Scientist: The target is the ribonuclease VapC from Pseudomonadota: MIAFDTNLLVRVLVNDHPEQVDVVRQLIASDSIFISRTVLLETEWVLRARYKKTRDQLSVFFTALLEIDNTVVEDAEAVSHALEWYAQGADFADALHLAACGKALMHTFDRDFCKAARNAGIAPEVRVWEL

The starting minibinder is: MSRVKRARRDVRAGTIELIRDAAEGLGAGASYEEVLRAVRKAMRFMKALMKELDELVEKEERRERQ

The two are predicted to dock like this:
């Protein structure tokens, strides 16, 4: 089993460096790939900010990664829930944080924290502190 | 490389192309729900195929060790 850092994971989607893309293709063909939640978080930001990928493109990309036969995503069930909330408009960091809570009640000062997903009834309730 | 190992490599390479094609389609205005459904269906098929190919590769490698 090997792990991908952010730049290898970016090359799964972005075909702008032929030699790096070829390395990534070879590794996926020959090994099991571990992807941490922190790498997922950084990858979303890089693809959105630098490569101008849309929320819909990133949602499909990460959903497909979870379903590749030889990939192992850290806490994949929680990440799957975070991706549902992300597709509804949640910030990706907030979605990952909320998904990691398990039975813990999330407290926040941000009334907009995963708000669309909470209003749609698909995310856990949170405690919003209005001071 | 054996035929089975080449087939396994080619299925996994096709996974990358599927992901890129889905993103390209969304960039060109395809429906998110239709693209997501198609990707999930294709990934389930590829996963089932990969399970069979991995079993065949394991059999081949056991024979080579004997």
């Amino acid at each position: 089993m090997i792990a991908f850092d952010t730049n290898l994971l970016v090359r799964v989607l972005v075909n702008d460096h032929p030699e790096q893309v070829d390395v990534v293709r070879q590794l996926i063909a020959s090994d099991s790939i571990f992807i941490s939640r922190t790498v997922l978080l950084e990858t979303e930001w890089v693809l959105r900010a630098r490569y101008k990928k849309t929320r819909d493109q990133l949602s499909v990309f990460f959903t497909a990664l979870l379903e590749i036969d030889n990939t192992v995503v850290e806490d994949a069930e929680a990440v799957s829930h975070a991706l549902e909330w992300y597709a509804q408009g949640a910030d990706f960091a907030d979605a990952l944080h909320l998904a990691a809570c398990g039975k813990a009640l999330m407290h926040t000062f941000d009334r907009d924290f995963c708000k669309a997903a909470r209003n749609a009834g698909i995310a856990p309730e949170v405690r919003v502190w209005e001071l | 490389m054996s035929r089975v190992k080449r087939a396994r490599r080619d299925v996994r390479a096709g996974t990358i192309e599927l992901i890129r094609d889905a993103a390209e389609g969304l960039g060109a205005g395809a429906s998110y729900e239709e693209v997501l459904r198609a990707v999930r269906k294709a990934m389930r098929f590829m996963k089932a195929l990969m399970k069979e190919l991995d079993e065949l590769v394991e059999k081949e490698e056991r024979r080579e060790r004997q």

Colleague: All structures and binding changes here are computed, not measured.

Scientist: Would Arg20Lys with Lys47Arg hurt how this binder sticks to the target?

Colleague: Yes, it's predicted to hurt. Binder Arg20, on the first helix, hydrogen-bonds to the backbone of target Arg11 and Val12. Lysine trades those bonds for one to target Asn15. On the second helix, Arg47 gains a bond to target Glu67's backbone, which apparently can't compensate.

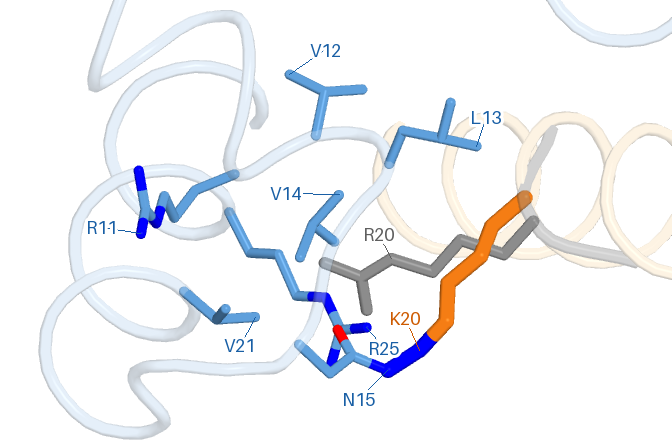
Arg20Lys near target Arg11, Val12 and Asn15, with old side chains gray, new ones orange and target residues blue. In every panel, a dashed line is a polar contact in that particular model; a bond that most other predictions lack is treated as absent in the text.

Scientist: Do Arg12Ser, Leu26Tyr and Gly27Asp give a gain in affinity?

Colleague: No, predicted affinity falls sharply. In the reference, still the starting design, binder Arg12 forms a salt bridge with target Asp69, and Leu26 rests against target Val60. Serine is too short and uncharged for that bridge, but the model can't place this design reliably, so the cause is uncertain.

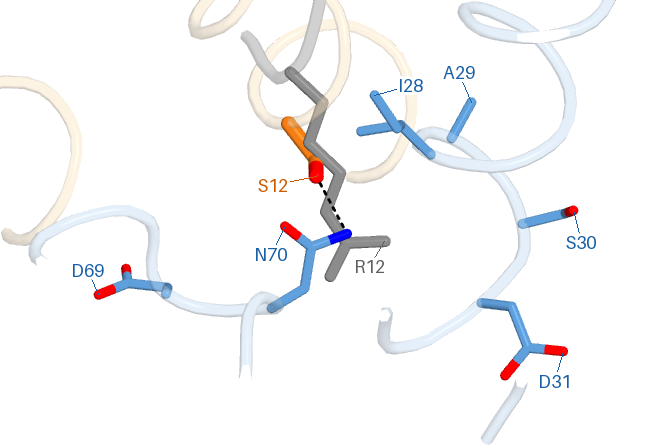
Arg12Ser near target Ile28, Ala29 and Asp69.

Scientist: Would Val4Leu, Leu26Ala and Tyr32Phe count as affinity maturation?

Colleague: No, they badly erode predicted affinity. Binder position 4 makes no steady contact either way. Alanine at 26 no longer reaches target Gln57 and Val60, while phenylalanine at 32 lacks the hydroxyl that bonds to target Ser59. Either loss could matter.

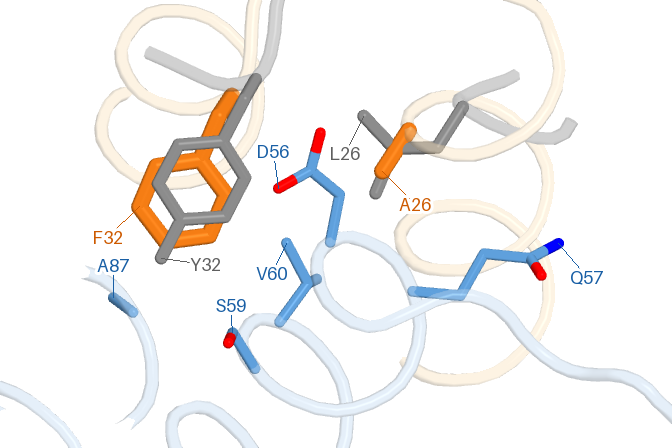
Tyr32Phe and Leu26Ala near target Gln57, Ser59 and Val60.

Scientist: Which direction does binding move with Lys47Glu and Met50Ile?

Colleague: Downward, in the prediction. Binder Met50 lies against target Asp69, which isoleucine only grazes. Glutamate at 47 also brings negative charge near target Glu67 and Asp69, so repulsion may contribute.

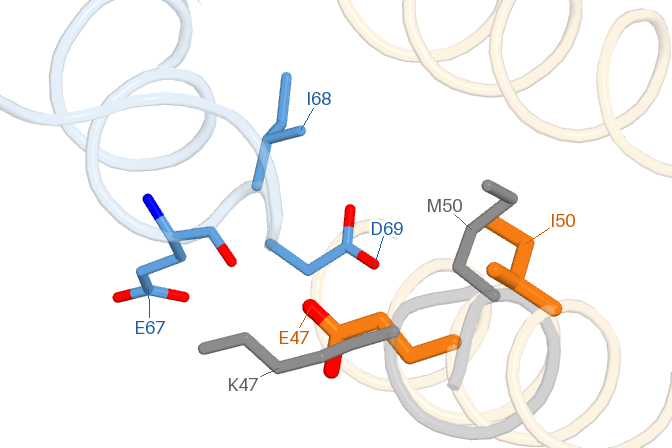
Lys47Glu and Met50Ile near target Glu67, Ile68 and Asp69.

Scientist: If a design with Ala13Asn, Ala23Lys and Arg40Met were built, would it beat the reference?

Colleague: Probably not; it's predicted to fall far short, with no trustworthy pose to inspect. Methionine can't keep binder Arg40's salt bridge to target Glu67, and lysine at 23 might fit poorly near target Leu13. Binder Ala13 has no steady contact to lose.

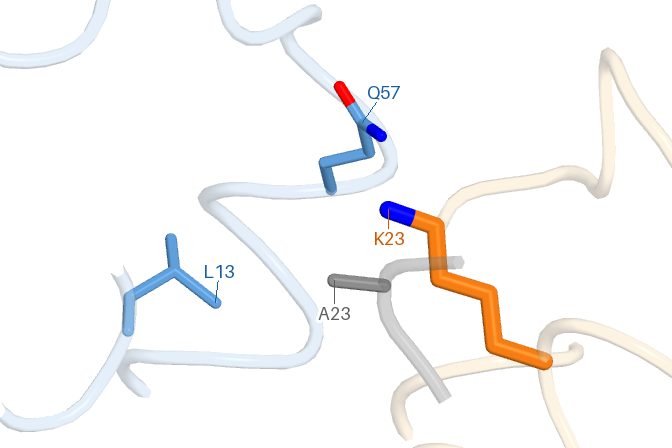
Ala23Lys, overlaid on the reference pose, near target Leu13 and Gln57.

Scientist: Would Ala23Val with Lys47Arg hurt binding?

Colleague: No, it should help a great deal, and this design becomes the reference. Binder Val23 keeps alanine's backbone hydrogen bond to target Gln57 and adds packing against that residue and target Leu13 and Phe61, plausibly filling a hydrophobic gap. Where Lys47 barely reaches the target, Arg47 bonds to the backbone of its Glu67 and Ile68. Lys47Arg also appears in a weaker design, so I suspect valine matters more, though neither is tested alone.

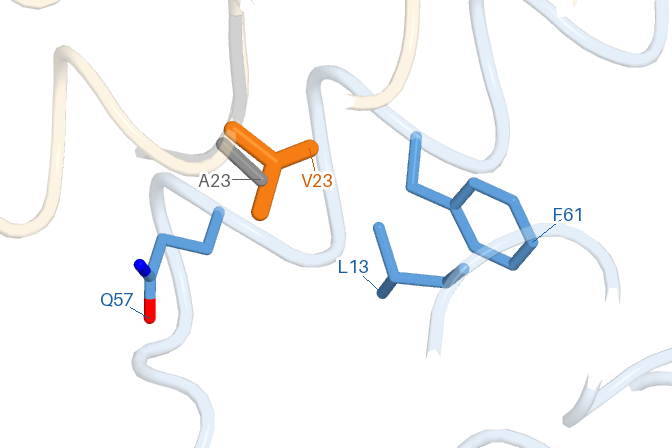
Ala23Val near target Leu13, Gln57 and Phe61.

Scientist: Is Val35Pro with Arg40Leu a gain-of-affinity pair?

Colleague: No, it greatly reduces predicted affinity. Binder Leu40 touches target Thr63 but gives up the bridge to target Glu67. Proline loses Val35's contact with target Val60 and, lacking a backbone amide hydrogen, may distort the binder's second helix.

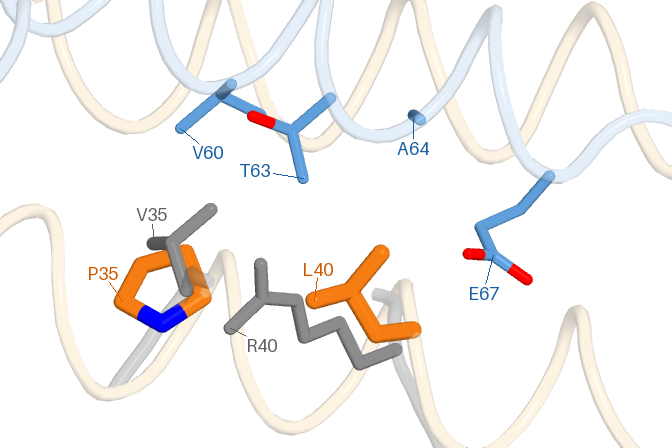
Arg40Leu and Val35Pro near target Val60, Thr63 and Glu67.

Scientist: Would Ser31Pro, Leu36Tyr and Met50Ala mature affinity?

Colleague: Yes, predicted affinity improves, and all three join the reference. Binder Tyr36 keeps leucine's contact with target Thr63 but leaves target Val60, which binder Val39 now touches. Binder Arg40 adds packing on target Thr63 and Glu67, and Ala50 still meets target Asp69. Pro31 makes no steady contact, though it might stiffen the binder's loop. The credit can't be divided among them.

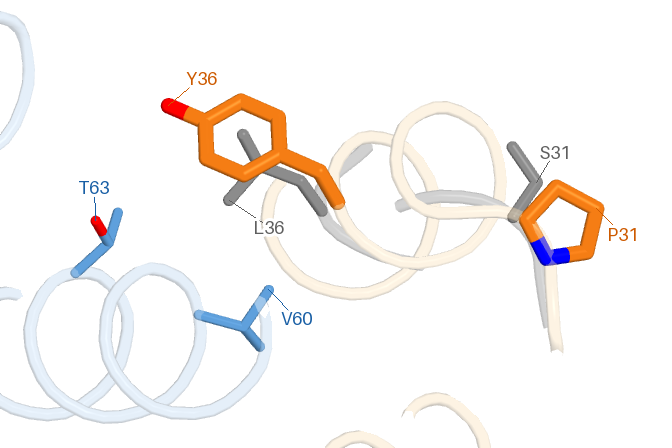
Leu36Tyr and Ser31Pro, with target Val60 and Thr63.

Scientist: Which way does binding go with Ile16Val and Arg40Met?

Colleague: The prediction is downward. Binder Ile16 spans target Val12 and Ile28, whereas the shorter valine reaches only Ile28. Binder Met40 keeps touching target Thr63 but loses both packing and charge pairing with target Glu67.

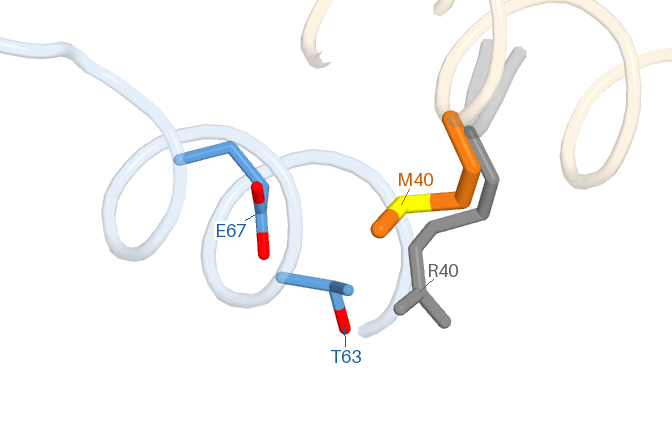
Arg40Met near target Thr63 and Glu67.

Scientist: Would a design with Arg9His, Ile16Val and Glu17Asp outperform the reference?

Colleague: Probably not; it's expected to fall short. Binder His9 stays against target Ala29 and adds a hydrogen bond to target Gln26, and Asp17 preserves the salt bridge to target Arg25. But binder Val16 again misses target Val12, and binder Arg12 loses its bond to target Ala29's backbone, which may outweigh the gain.

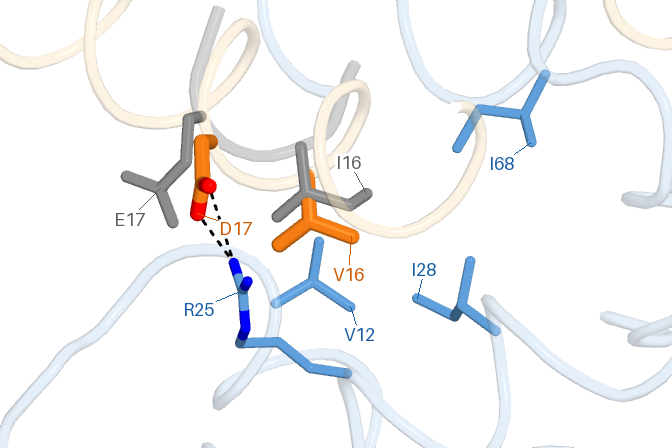
Ile16Val and Glu17Asp near target Val12, Arg25 and Ile28.

Scientist: Would Ile16Trp, Tyr32Ser and Arg47Tyr weaken the binder's hold?

Colleague: Yes, severely, according to the model. Binder Trp16 reaches further, adding target Leu9, Leu65 and Ile68, but more contact needn't mean a better fit. Binder Ser32 bonds to target Asp56 while losing tyrosine's contacts with target Ser59 and Val60. Binder Tyr47 still touches target Asp69, without arginine's complementary charge.

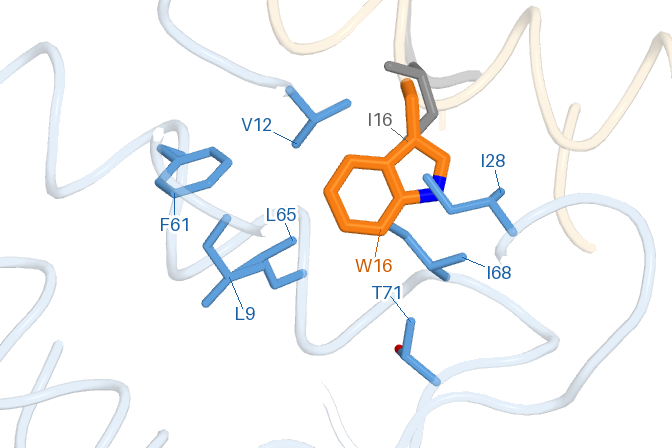
Ile16Trp among target Leu9, Val12, Ile28, Leu65 and Ile68.

Scientist: Do Arg9Val, Glu17Arg and Lys51Arg raise affinity?

Colleague: No, predicted affinity drops steeply, and the pose becomes uncertain. In the reference, binder Arg9 touches target Ala29, and Lys51 only brushes target Asp69. My suspect is Glu17Arg, which replaces a salt-bridge partner of target Arg25 with a like charge.

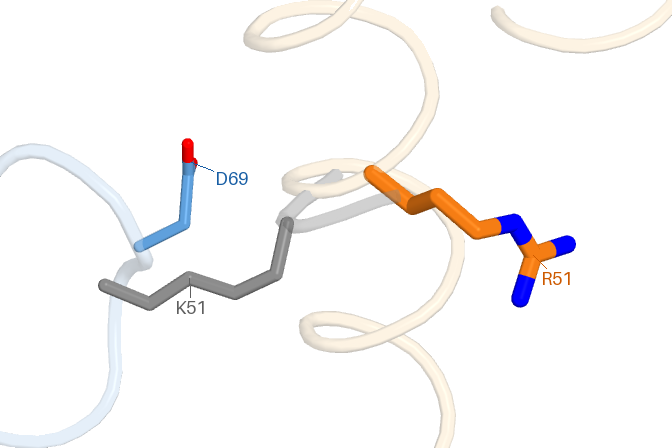
Lys51Arg, overlaid on the reference pose, near target Asp69.

Scientist: Would Gly25Ala with Lys59Ala be an affinity-maturing change?

Colleague: No, predicted affinity stays about flat. Neither binder position holds a steady contact with the target, before or after. The reference is unchanged.

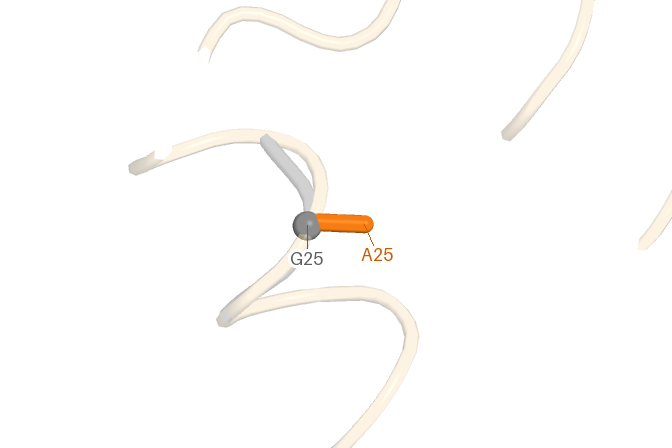
Gly25Ala, with no target residue close enough to draw.

Scientist: Where does binding move with Ile19Ser, Tyr32Phe and Val39Ala?

Colleague: Far downward in the prediction, with no dependable pose. In the reference, binder Ile19 sits against target Phe61, Ala64 and Ile68, and Val39 against target Val60. Shrinking both probably strips away hydrophobic packing, and phenylalanine again can't bond to target Ser59.

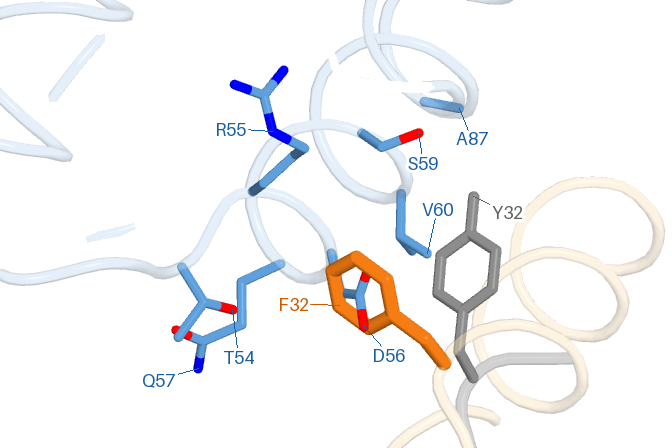
Tyr32Phe, overlaid on the reference pose, near target Asp56, Ser59 and Val60.

Scientist: Suppose Ile16Phe and Gly27Asn were built together. Would that beat the reference?

Colleague: Probably not; the model puts it far behind. Binder Phe16 touches target Val12 and Ile28 just as isoleucine does, and position 27 still only grazes target Gln57. Binder Arg20 and Val23, however, lose contact with target Leu13 and Phe61, respectively. The ring may disturb the fit nearby, though the contacts hardly explain so large a drop.

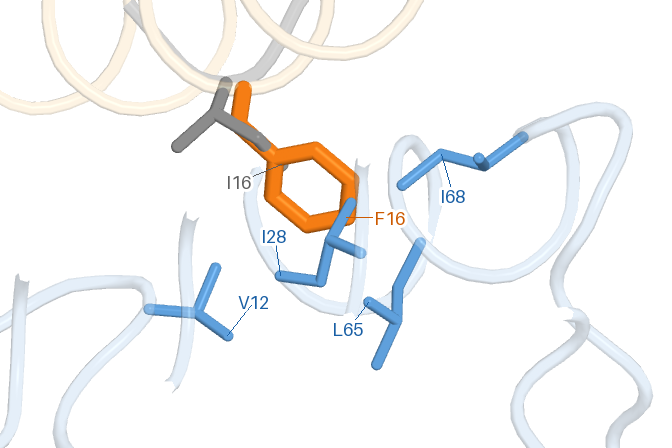
Ile16Phe near target Val12 and Ile28.

Scientist: Would Arg12Gly with Tyr36Phe hurt binding?

Colleague: Yes, it's expected to. Glycine abandons binder Arg12's packing on target Ile28 and Asn70, its bond to target Ala29 and its bridge to target Asp69. Binder Arg8 picks up that bridge, and Phe36 adds contact with target Val60, but these seem insufficient.

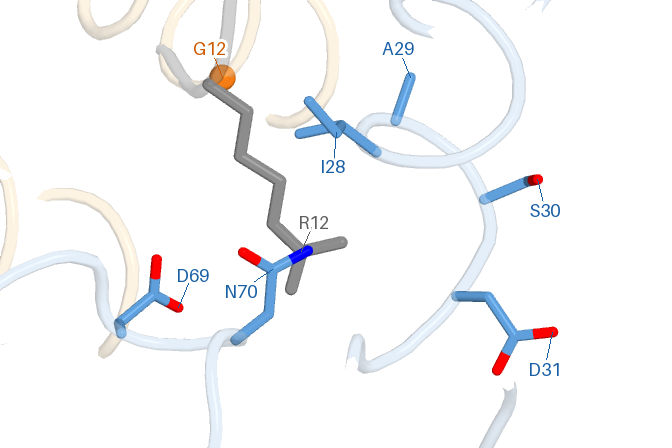
Arg12Gly near target Ile28, Ala29, Asp69 and Asn70.

Scientist: Are Ile16Met, Tyr32His and Arg40Trp a gain for affinity?

Colleague: No, they're predicted to reduce it greatly. Binder Met16 misses target Val12, and His32 loses target Ser59 and Val60. Binder Trp40 still lies against target Thr63 and Glu67, but can't form the salt bridge. Any of these could contribute.

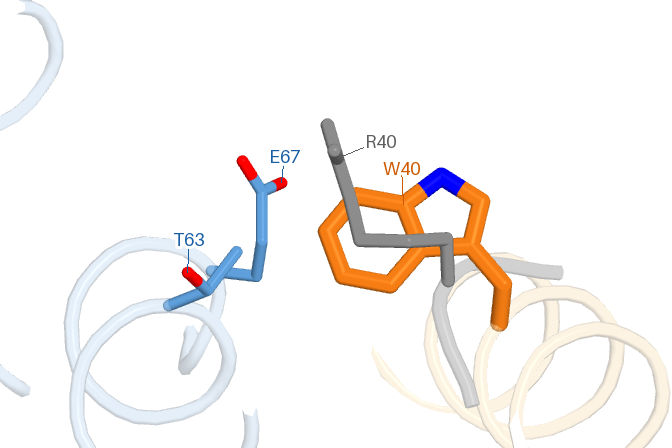
Arg40Trp near target Thr63 and Glu67.

Scientist: Would Gly27His with Val39Leu mature affinity?

Colleague: No, predicted affinity erodes. Binder His27, like glycine, scarcely meets target Gln57. Leucine at 39, although larger than valine, only skims target Val60, and neighboring binder Arg40 loses contact with target Thr63. Shape may count for more than size here.

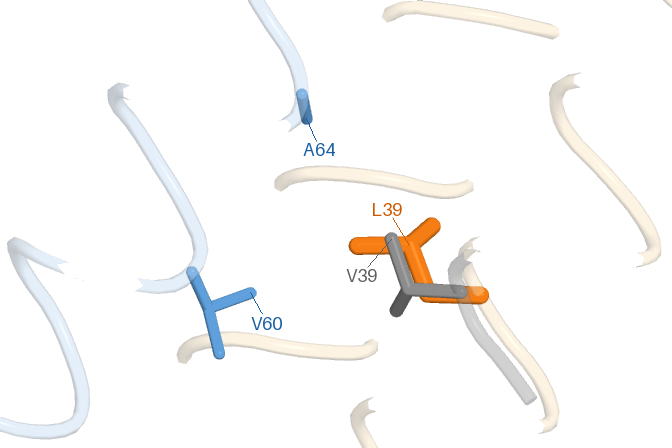
Val39Leu near target Val60 and Ala64.

Scientist: Which design is best overall?

Colleague: The one carrying Ala23Val, Ser31Pro, Leu36Tyr, Lys47Arg and Met50Ala. It has a confidently modelled interface and is predicted to bind far better than the start: MSRVKRARRDVRAGTIELIRDAVEGLGAGAPYEEVYRAVRKAMRFMRALAKELDELVEKEERRERQ

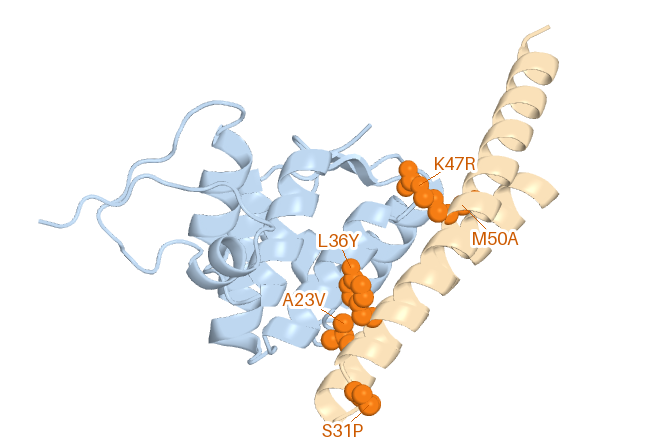
The final complex, with the target pale blue, the binder pale orange and side chains that differ from the start as orange spheres.

Scientist: So what does this target want from a binder?

Colleague: The predictions favor a hydrophobic center of modest, branched side chains. Binder Ile16 meets target Val12 and Ile28, Ile19 and Val23 share target Phe61, and Leu26 and Val39 cover target Val60.

Around that center, they favor well-placed polar groups. Binder Arg12 and Arg40 pair with target Asp69 and Glu67, with Arg47 near the same acidic patch. Binder Glu17 pairs with target Arg25, Arg20 bonds to the target's backbone at Arg11 and Val12, and Tyr32 offers its hydroxyl to target Ser59.

They disfavor shrinking the central side chains, putting aromatic rings at binder position 16, removing salt bridges, bringing like charges together and placing proline within the second helix. Because every design combines substitutions, each single-position preference remains an inference.